# Questions for a Helical Binder on a Doc-Family Toxin

How does a small helical protein hold a surface that is greasy in the middle and positively charged around the edges? That is the problem this site poses. Nonpolar side chains need to be covered, the arginines and lysine around them need suitable partners, and an exposed strand offers backbone groups for hydrogen bonds.

The target is a death-on-curing (Doc) family toxin from Lactobacillaceae, the toxin half of a type II toxin-antitoxin system. No binding was measured for anything described here: the structures and the outcomes alike are computed predictions.

Target sequence: MNYLSAEEIVAVNKRVLERLGQKATDLQYPQGLSVVVEQPQMVVFGTELYPTIWLKAAYIMQKITKKHIFEDGNKRTAYISTLLFLHRNGYQLKLATNEAEALILQITLSDDTEDEMKKIATVLERNSLAIVD

Starting binder, 89 residues: SPEEEYEEAVRELKRYFRRLAEERGFSRLEVSIVMAAATNFVAAAADSDEDAEEAARRFLKEYLGIEDPEVIREAARLLRKVRRFRRRL

Predicted complex (target, then binder):
Amino acid sequence: MNYLSAEEIVAVNKRVLERLGQKATDLQYPQGLSVVVEQPQMVVFGTELYPTIWLKAAYIMQKITKKHIFEDGNKRTAYISTLLFLHRNGYQLKLATNEAEALILQITLSDDTEDEMKKIATVLERNSLAIVD
Amino acid sequence: SPEEEYEEAVRELKRYFRRLAEERGFSRLEVSIVMAAATNFVAAAADSDEDAEEAARRFLKEYLGIEDPEVIREAARLLRKVRRFRRRL
Repeated sequence: MNYLSAEEIVAVNKRVLERLGQKATDLQYPQGLSVVVEQPQMVVFGTELYPTIWLKAAYIMQKITKKHIFEDGNKRTAYISTLLFLHRNGYQLKLATNEAEALILQITLSDDTEDEMKKIATVLERNSLAIVD
Repeated sequence: SPEEEYEEAVRELKRYFRRLAEERGFSRLEVSIVMAAATNFVAAAADSDEDAEEAARRFLKEYLGIEDPEVIREAARLLRKVRRFRRRL
């Protein structure tokens, strides 16, 4: 499993802001970024805390969106970070633009809970294909 | 095989996006972001009814910062090729 680093997520956010014509900003919640990097790979008593790639990806997407890690661009940063994580681990997310926007809206309007994370993971799994290269 | 022809068309379009990024001096991480997004884009666009130029224009602007009509037309041509092989599967 190839995880994202904090530096990589920050770089995604900087790029998102540049495409919006905005200057890069400091982290609003630096400890939240550390948690997003660490939790997907956490093992407790020999058991993975998030045992599937889909739960790991859903964690990243939900927590960047809901915890306001950056001053701006959290939704797009979460989405692109999720794409990068899946791609690095051999998966492509097959969502049209309107479907991606609907997923982001679902996350924005939902509670920050593990039940909602499982719903996100289901959407990611159903719409992902293995990369054949 | 038909599957291999489709996959080669997908790789051709993805290589075009990589070349555009590299020519414009994108860092290795930025190229990785573009390629992750390109992989998603091509997979979704292969089965979409959206106009190929509209789809290509949006991707190129958002991920590569490119609005050049000639680049948009070439990306659209490659996407139509992907779609032609996709339909044969």

On the target, helices supply V12, I80, L83 and L84, with R15, R76 and R88 nearby. Strand residues Q92 and L93 lead into a loop holding K94, L95 and A96. The binder meets this surface mainly through its helix 2, where I33, A36, T39 and N40 face the target. Each candidate below changes one binder residue in the running best, which at first is the starting design.

## S32->E

Position 32 is on the binder's helix 2. What happens when a small polar serine becomes a longer, negatively charged glutamate?

Result: the candidate is a much better predicted binder, and E32 is carried forward. S32 makes only slight contact with the target's L84. E32 packs against L84 and R88 and forms a salt bridge with R88. The likely reason is opposite charge, with added reach.

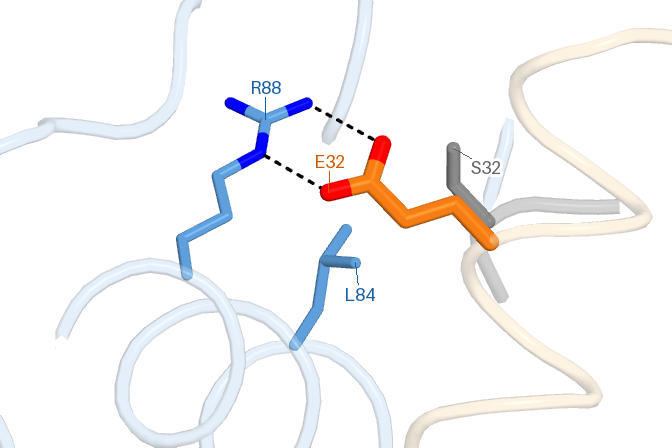
S32->E with the target's L84 and R88; the old side chain is gray, the new one orange and the target's residues blue. Each close-up shows one of several predicted models, with close polar atoms joined by dashes; the text goes by what most predictions agree on, which may be fewer bonds.

## A43->E

Further along helix 2, can the same kind of acid replace the small alanine at position 43, close to the target's K94?

Result: this mutation is disfavored by the calculation, so A43 stays. Both side chains pack on K94, but no salt bridge appears for E43. Meanwhile the binder's I33, T39 and N40 each lose a packing contact, with V12, H87 and L83 respectively. Perhaps the bulkier side chain costs more than its charge returns.

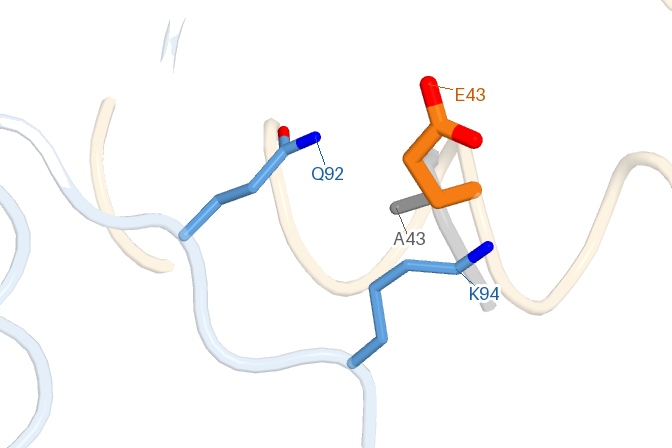
A43->E with the target's Q92 and K94.

## A44->V

Next door, position 44 faces the target's loop. Does a slightly larger nonpolar side chain help there?

Result: yes, the candidate is a better predicted binder than the running best, and V44 is carried forward. A44 only grazes K94, L95 and A96, whereas V44 packs against all three. Extra nonpolar surface probably outweighs the hydrogen bond that the binder's R58 loses to T97.

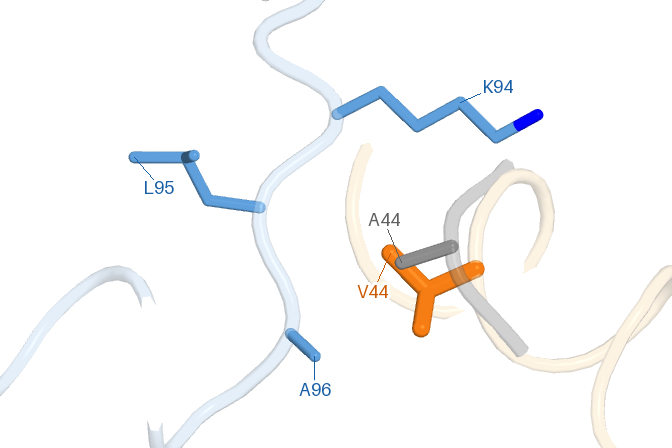
A44->V with the target's K94, L95 and A96.

## V44->W

If valine fills that spot, would the much larger, aromatic tryptophan fill it more fully?

Result: the candidate is a poorer predicted binder, and V44 stays. W44 still packs on L95 and A96 but gives up K94. Elsewhere, the binder's E30 loses its salt bridge with R15, and N40 exchanges a hydrogen bond to the backbone of L95 for one to L93. Tryptophan may simply be too large here.

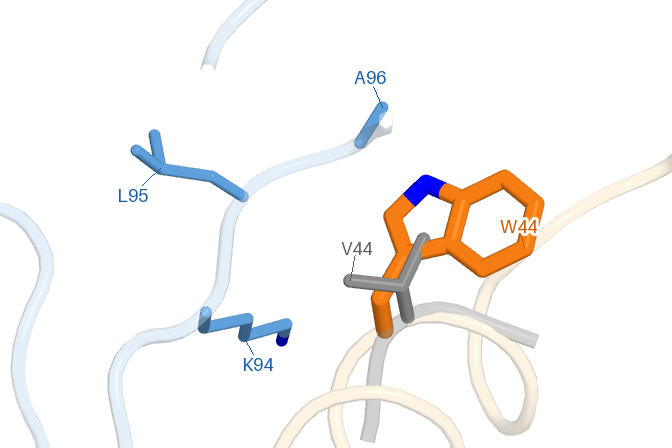
V44->W with the target's K94, L95 and A96.

## A36->Q

Position 36 is near the middle of helix 2's target-facing side. Can it take a longer, polar glutamine in place of alanine?

Result: this mutation is strongly disfavored by the calculation, and A36 stays. In the running best, A36 packs on the target's L83 and H87. With Q36 the calculation settles on no trustworthy placement, so there are no new contacts to interpret. A plausible reading is that a small nonpolar residue suits this spot better than a larger polar one.

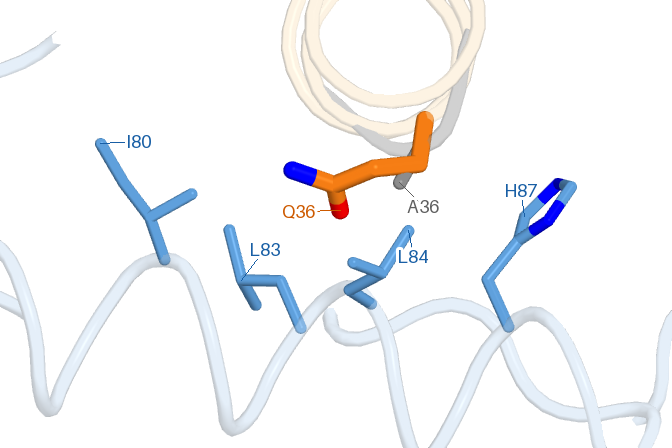
A36->Q with the target's I80, L83, L84 and H87.

## A37->M

One residue on, what does a long, flexible, nonpolar methionine do in place of A37?

Result: the candidate is predicted to bind about as well as the running best, which is kept unchanged. A37 has only light contact with L83, while M37 packs on both I80 and L83. However, the neighboring A36 loses its own packing on L83, which may offset the gain.

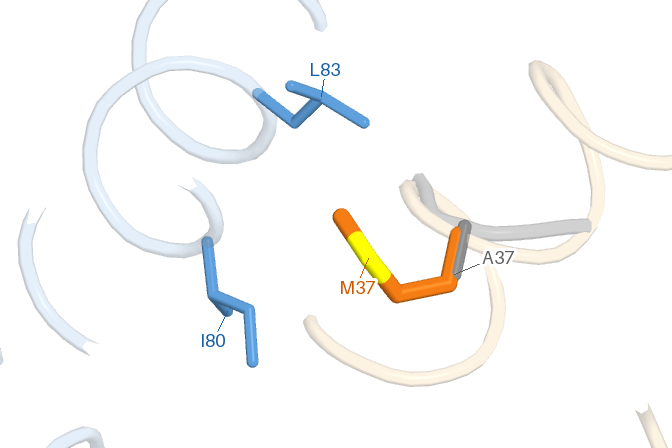
A37->M with the target's I80 and L83.

## E62->R

Position 62 is on the binder's helix 3, near the target's R19 and R76. Does it matter if its charge is reversed?

Result: hardly, as the calculation places this candidate level with the running best, and E62 stays. E62 has slight contact with R19, while R62 brings like charge close to R76. The binder's F26 gains packing on R15, and N40 trades packing on L93 for a hydrogen bond to its backbone. These shifts may cancel.

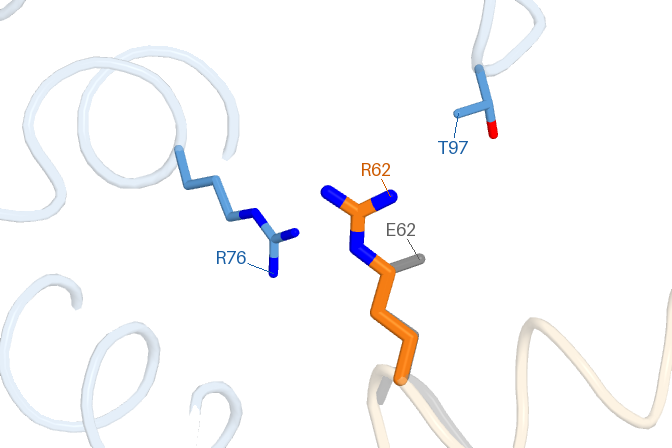
E62->R with the target's R76 and T97.

## E62->I

What if position 62 carries no charge at all, but a nonpolar isoleucine?

Result: the candidate is a poorer predicted binder, and E62 is retained. Like E62, I62 makes only marginal contact with R19, so it gains no nonpolar partner. The binder's E30 also loses its salt bridge with R15. A greasy side chain seems to have little to offer in these polar surroundings.

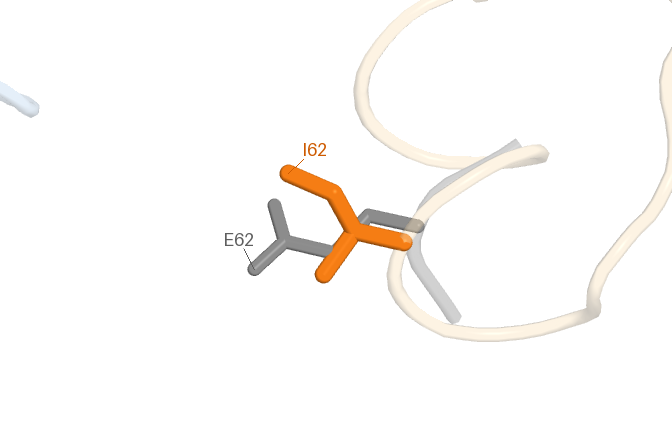
E62->I, where no target residue is close enough to be drawn.

## V44->D

Back at position 44, K94 is positively charged. Could a negative aspartate do better than valine?

Result: no, the mutation is strongly disfavored by the calculation, and V44 stays. D44 packs only on A96, losing K94 and L95, and no salt bridge with K94 appears. Contacts made by the binder's I33, A36 and N40 are lost too. A short charged side chain is probably a poor replacement for nonpolar packing.

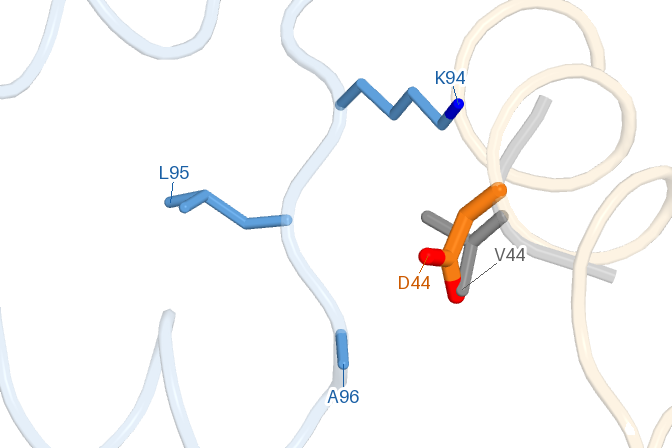
V44->D with the target's K94, L95 and A96.

## L29->F

L29 is near the start of helix 2. Does a larger aromatic ring make better use of the surface there?

Result: the two are predicted to be about equal, so L29 remains. L29 packs on the target's E8, and F29 adds A11, V12 and L84. Yet I33 loses L84, A36 exchanges L83 for L84, and T39 loses I131. The wider local contact may be paid for by its neighbors.

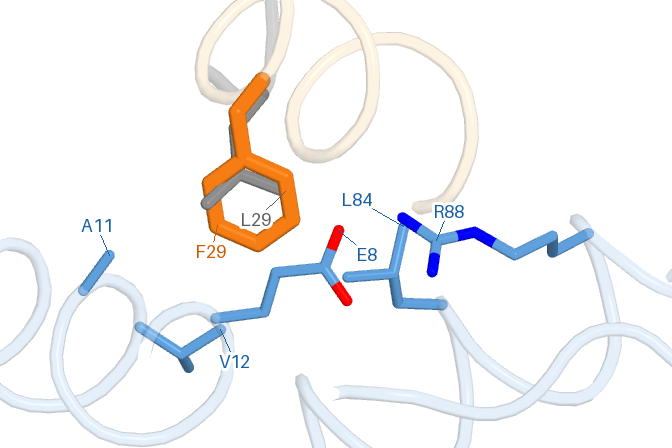
L29->F with the target's E8, A11, V12, L84 and R88.

## E62->D

Does shortening the acid at position 62, with its charge kept, change anything?

Result: there is no clear change in predicted binding, and E62 stays in the running best. Both acids touch R19 only lightly, and no other contact shifts. With so little contact to lose, a small change in length would be expected to matter little.

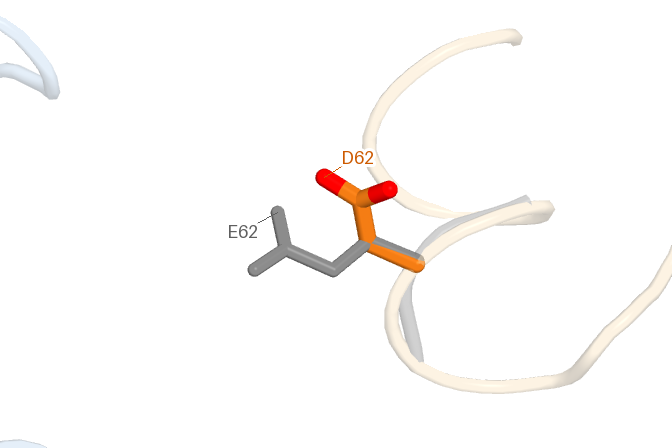
E62->D, where no target residue is close enough to be drawn.

## N40->F

N40 is on helix 2, facing the target's strand and loop. Can an aromatic phenylalanine take its place?

Result: the candidate is a far poorer predicted binder, and N40 stays. N40 packs on L83 and L93, and its side chain hydrogen-bonds to the backbone of L95. With F40 no reliable placement emerges. Phenylalanine's side chain cannot make that hydrogen bond, which may be part of the cost.

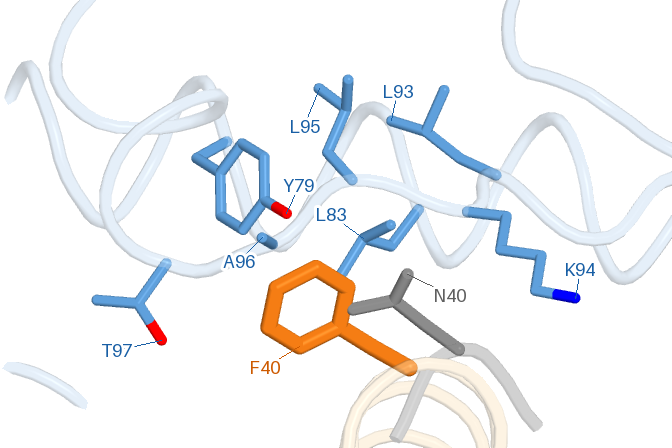
N40->F with the target's Y79, L83, L93, K94, L95, A96 and T97.

## R24->L

R24 is on the binder's helix 1. What follows from swapping its charge for a nonpolar leucine?

Result: predicted binding is essentially unchanged, and R24 is kept. Neither side chain has a steady contact with the target, which fits the flat outcome.

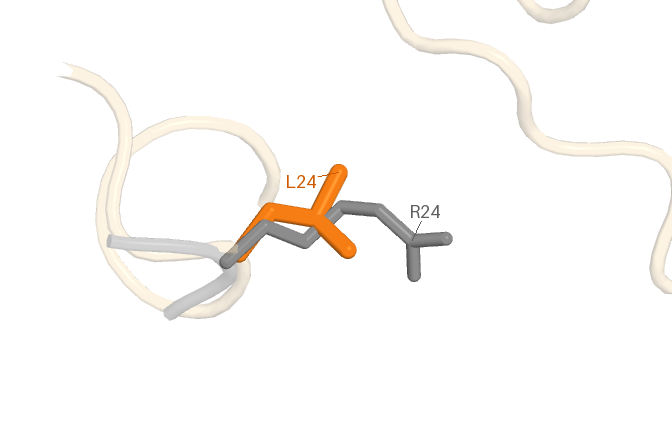
R24->L, where no target residue is close enough to be drawn.

## L29->Q

F29 tests size at position 29. What about polarity, with glutamine replacing L29?

Result: this candidate also comes out level with the running best, and L29 stays. Q29 packs on E8 and adds A11. Around it, F26 and A36 gain packing, while I33 and N40 each lose some. The site is probably open enough to accept either kind of side chain.

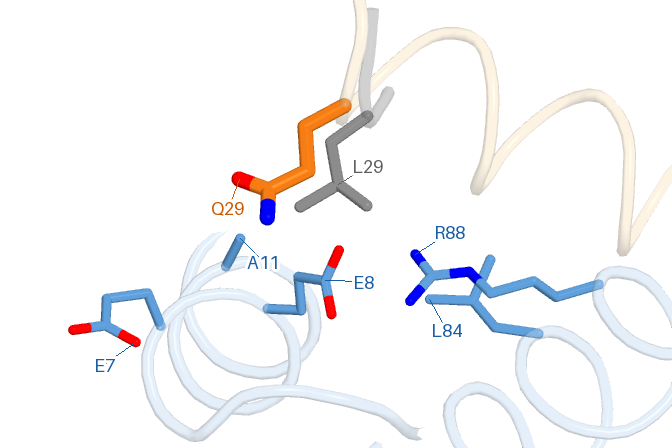
L29->Q with the target's E7, E8, A11, L84 and R88.

## F26->W

F26 is in the loop before helix 2. Would a larger aromatic residue grip the target's R15 more firmly?

Result: the calculation sees no real difference, so F26 remains. F26 lightly touches R15 and R19, while W26 packs on R15 but no longer reaches R19. One contact is firmer and another is gone, a plausible balance.

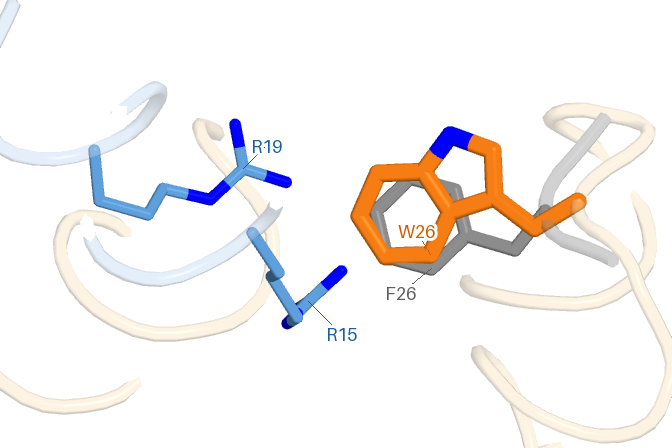
F26->W with the target's R15 and R19.

## T39->S

T39 faces the target's H87 and Q92. What happens if it loses a methyl group but keeps its hydroxyl?

Result: the mutation is favored by the calculation, and S39 is carried forward. The hydrogen bond to H87 survives, while packing on H87 and I131 is lost. The binder's backbone at position 39 gains a hydrogen bond to Q92, and V10 and R11 on helix 1 gain packing at the target's end, on V132 and D133. The smaller side chain may permit a closer fit, though the contacts do not prove it.

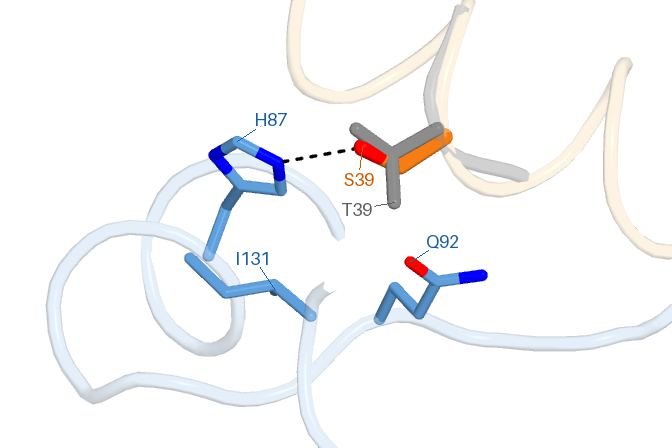
T39->S with the target's H87, Q92 and I131.

## I33->T

I33 packs on V12, R15, I80 and L84. Can a smaller, more polar threonine stand in for it?

Result: surprisingly, predicted binding is about the same, and I33 stays. T33 keeps only faint contact with I80 and L84. The binder's F26 and E30 gain packing on R15, which may compensate, but the contacts do not fully explain so even a result.

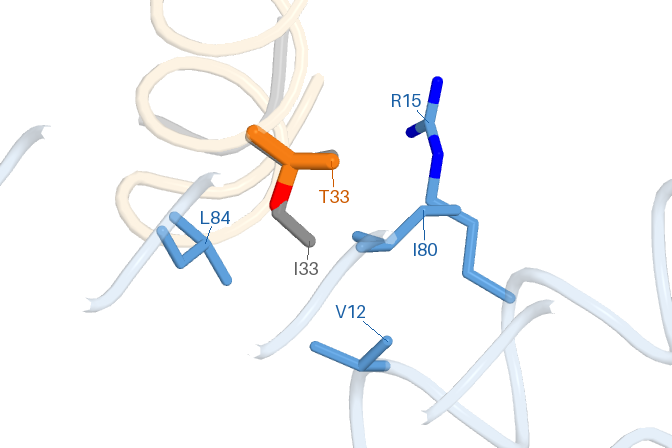
I33->T with the target's V12, R15, I80 and L84.

## The Final Design

The overall best carries S32->E, A44->V and T39->S, and is a much better predicted binder than the starting design.

Final sequence: SPEEEYEEAVRELKRYFRRLAEERGFSRLEVEIVMAAASNFVAVAADSDEDAEEAARRFLKEYLGIEDPEVIREAARLLRKVRRFRRRL

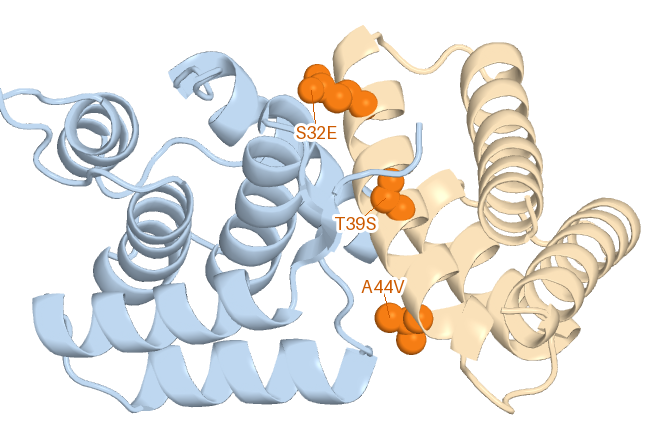
The whole final complex, with the target pale blue, the binder pale orange and the side chains that differ from the start shown as orange spheres.

## What This Target Wants from a Binder

The predictions favor a binder whose helix 2 carries most of the interface. At position 32 they favor a glutamate that can pair with the target's R88. At position 44 they favor a mid-sized nonpolar side chain: valine ranks above alanine, tryptophan and aspartate. Position 39 does best with a small hydroxyl residue, serine over threonine.

Positions 36 and 40 look least forgiving. The predictions favor keeping alanine at 36 and asparagine at 40, and avoiding glutamine and phenylalanine there, respectively. Alanine is also preferred to glutamate at 43, so a nearby positive charge does not by itself justify adding an acid.

Other positions leave more freedom. Position 62 accepts either charge but not isoleucine, and 24, 26, 29, 33 and 37 tolerate the changes tried. Even added packing there brings no predicted gain, a reminder to judge a mutation by the whole interface and not by its own contacts alone.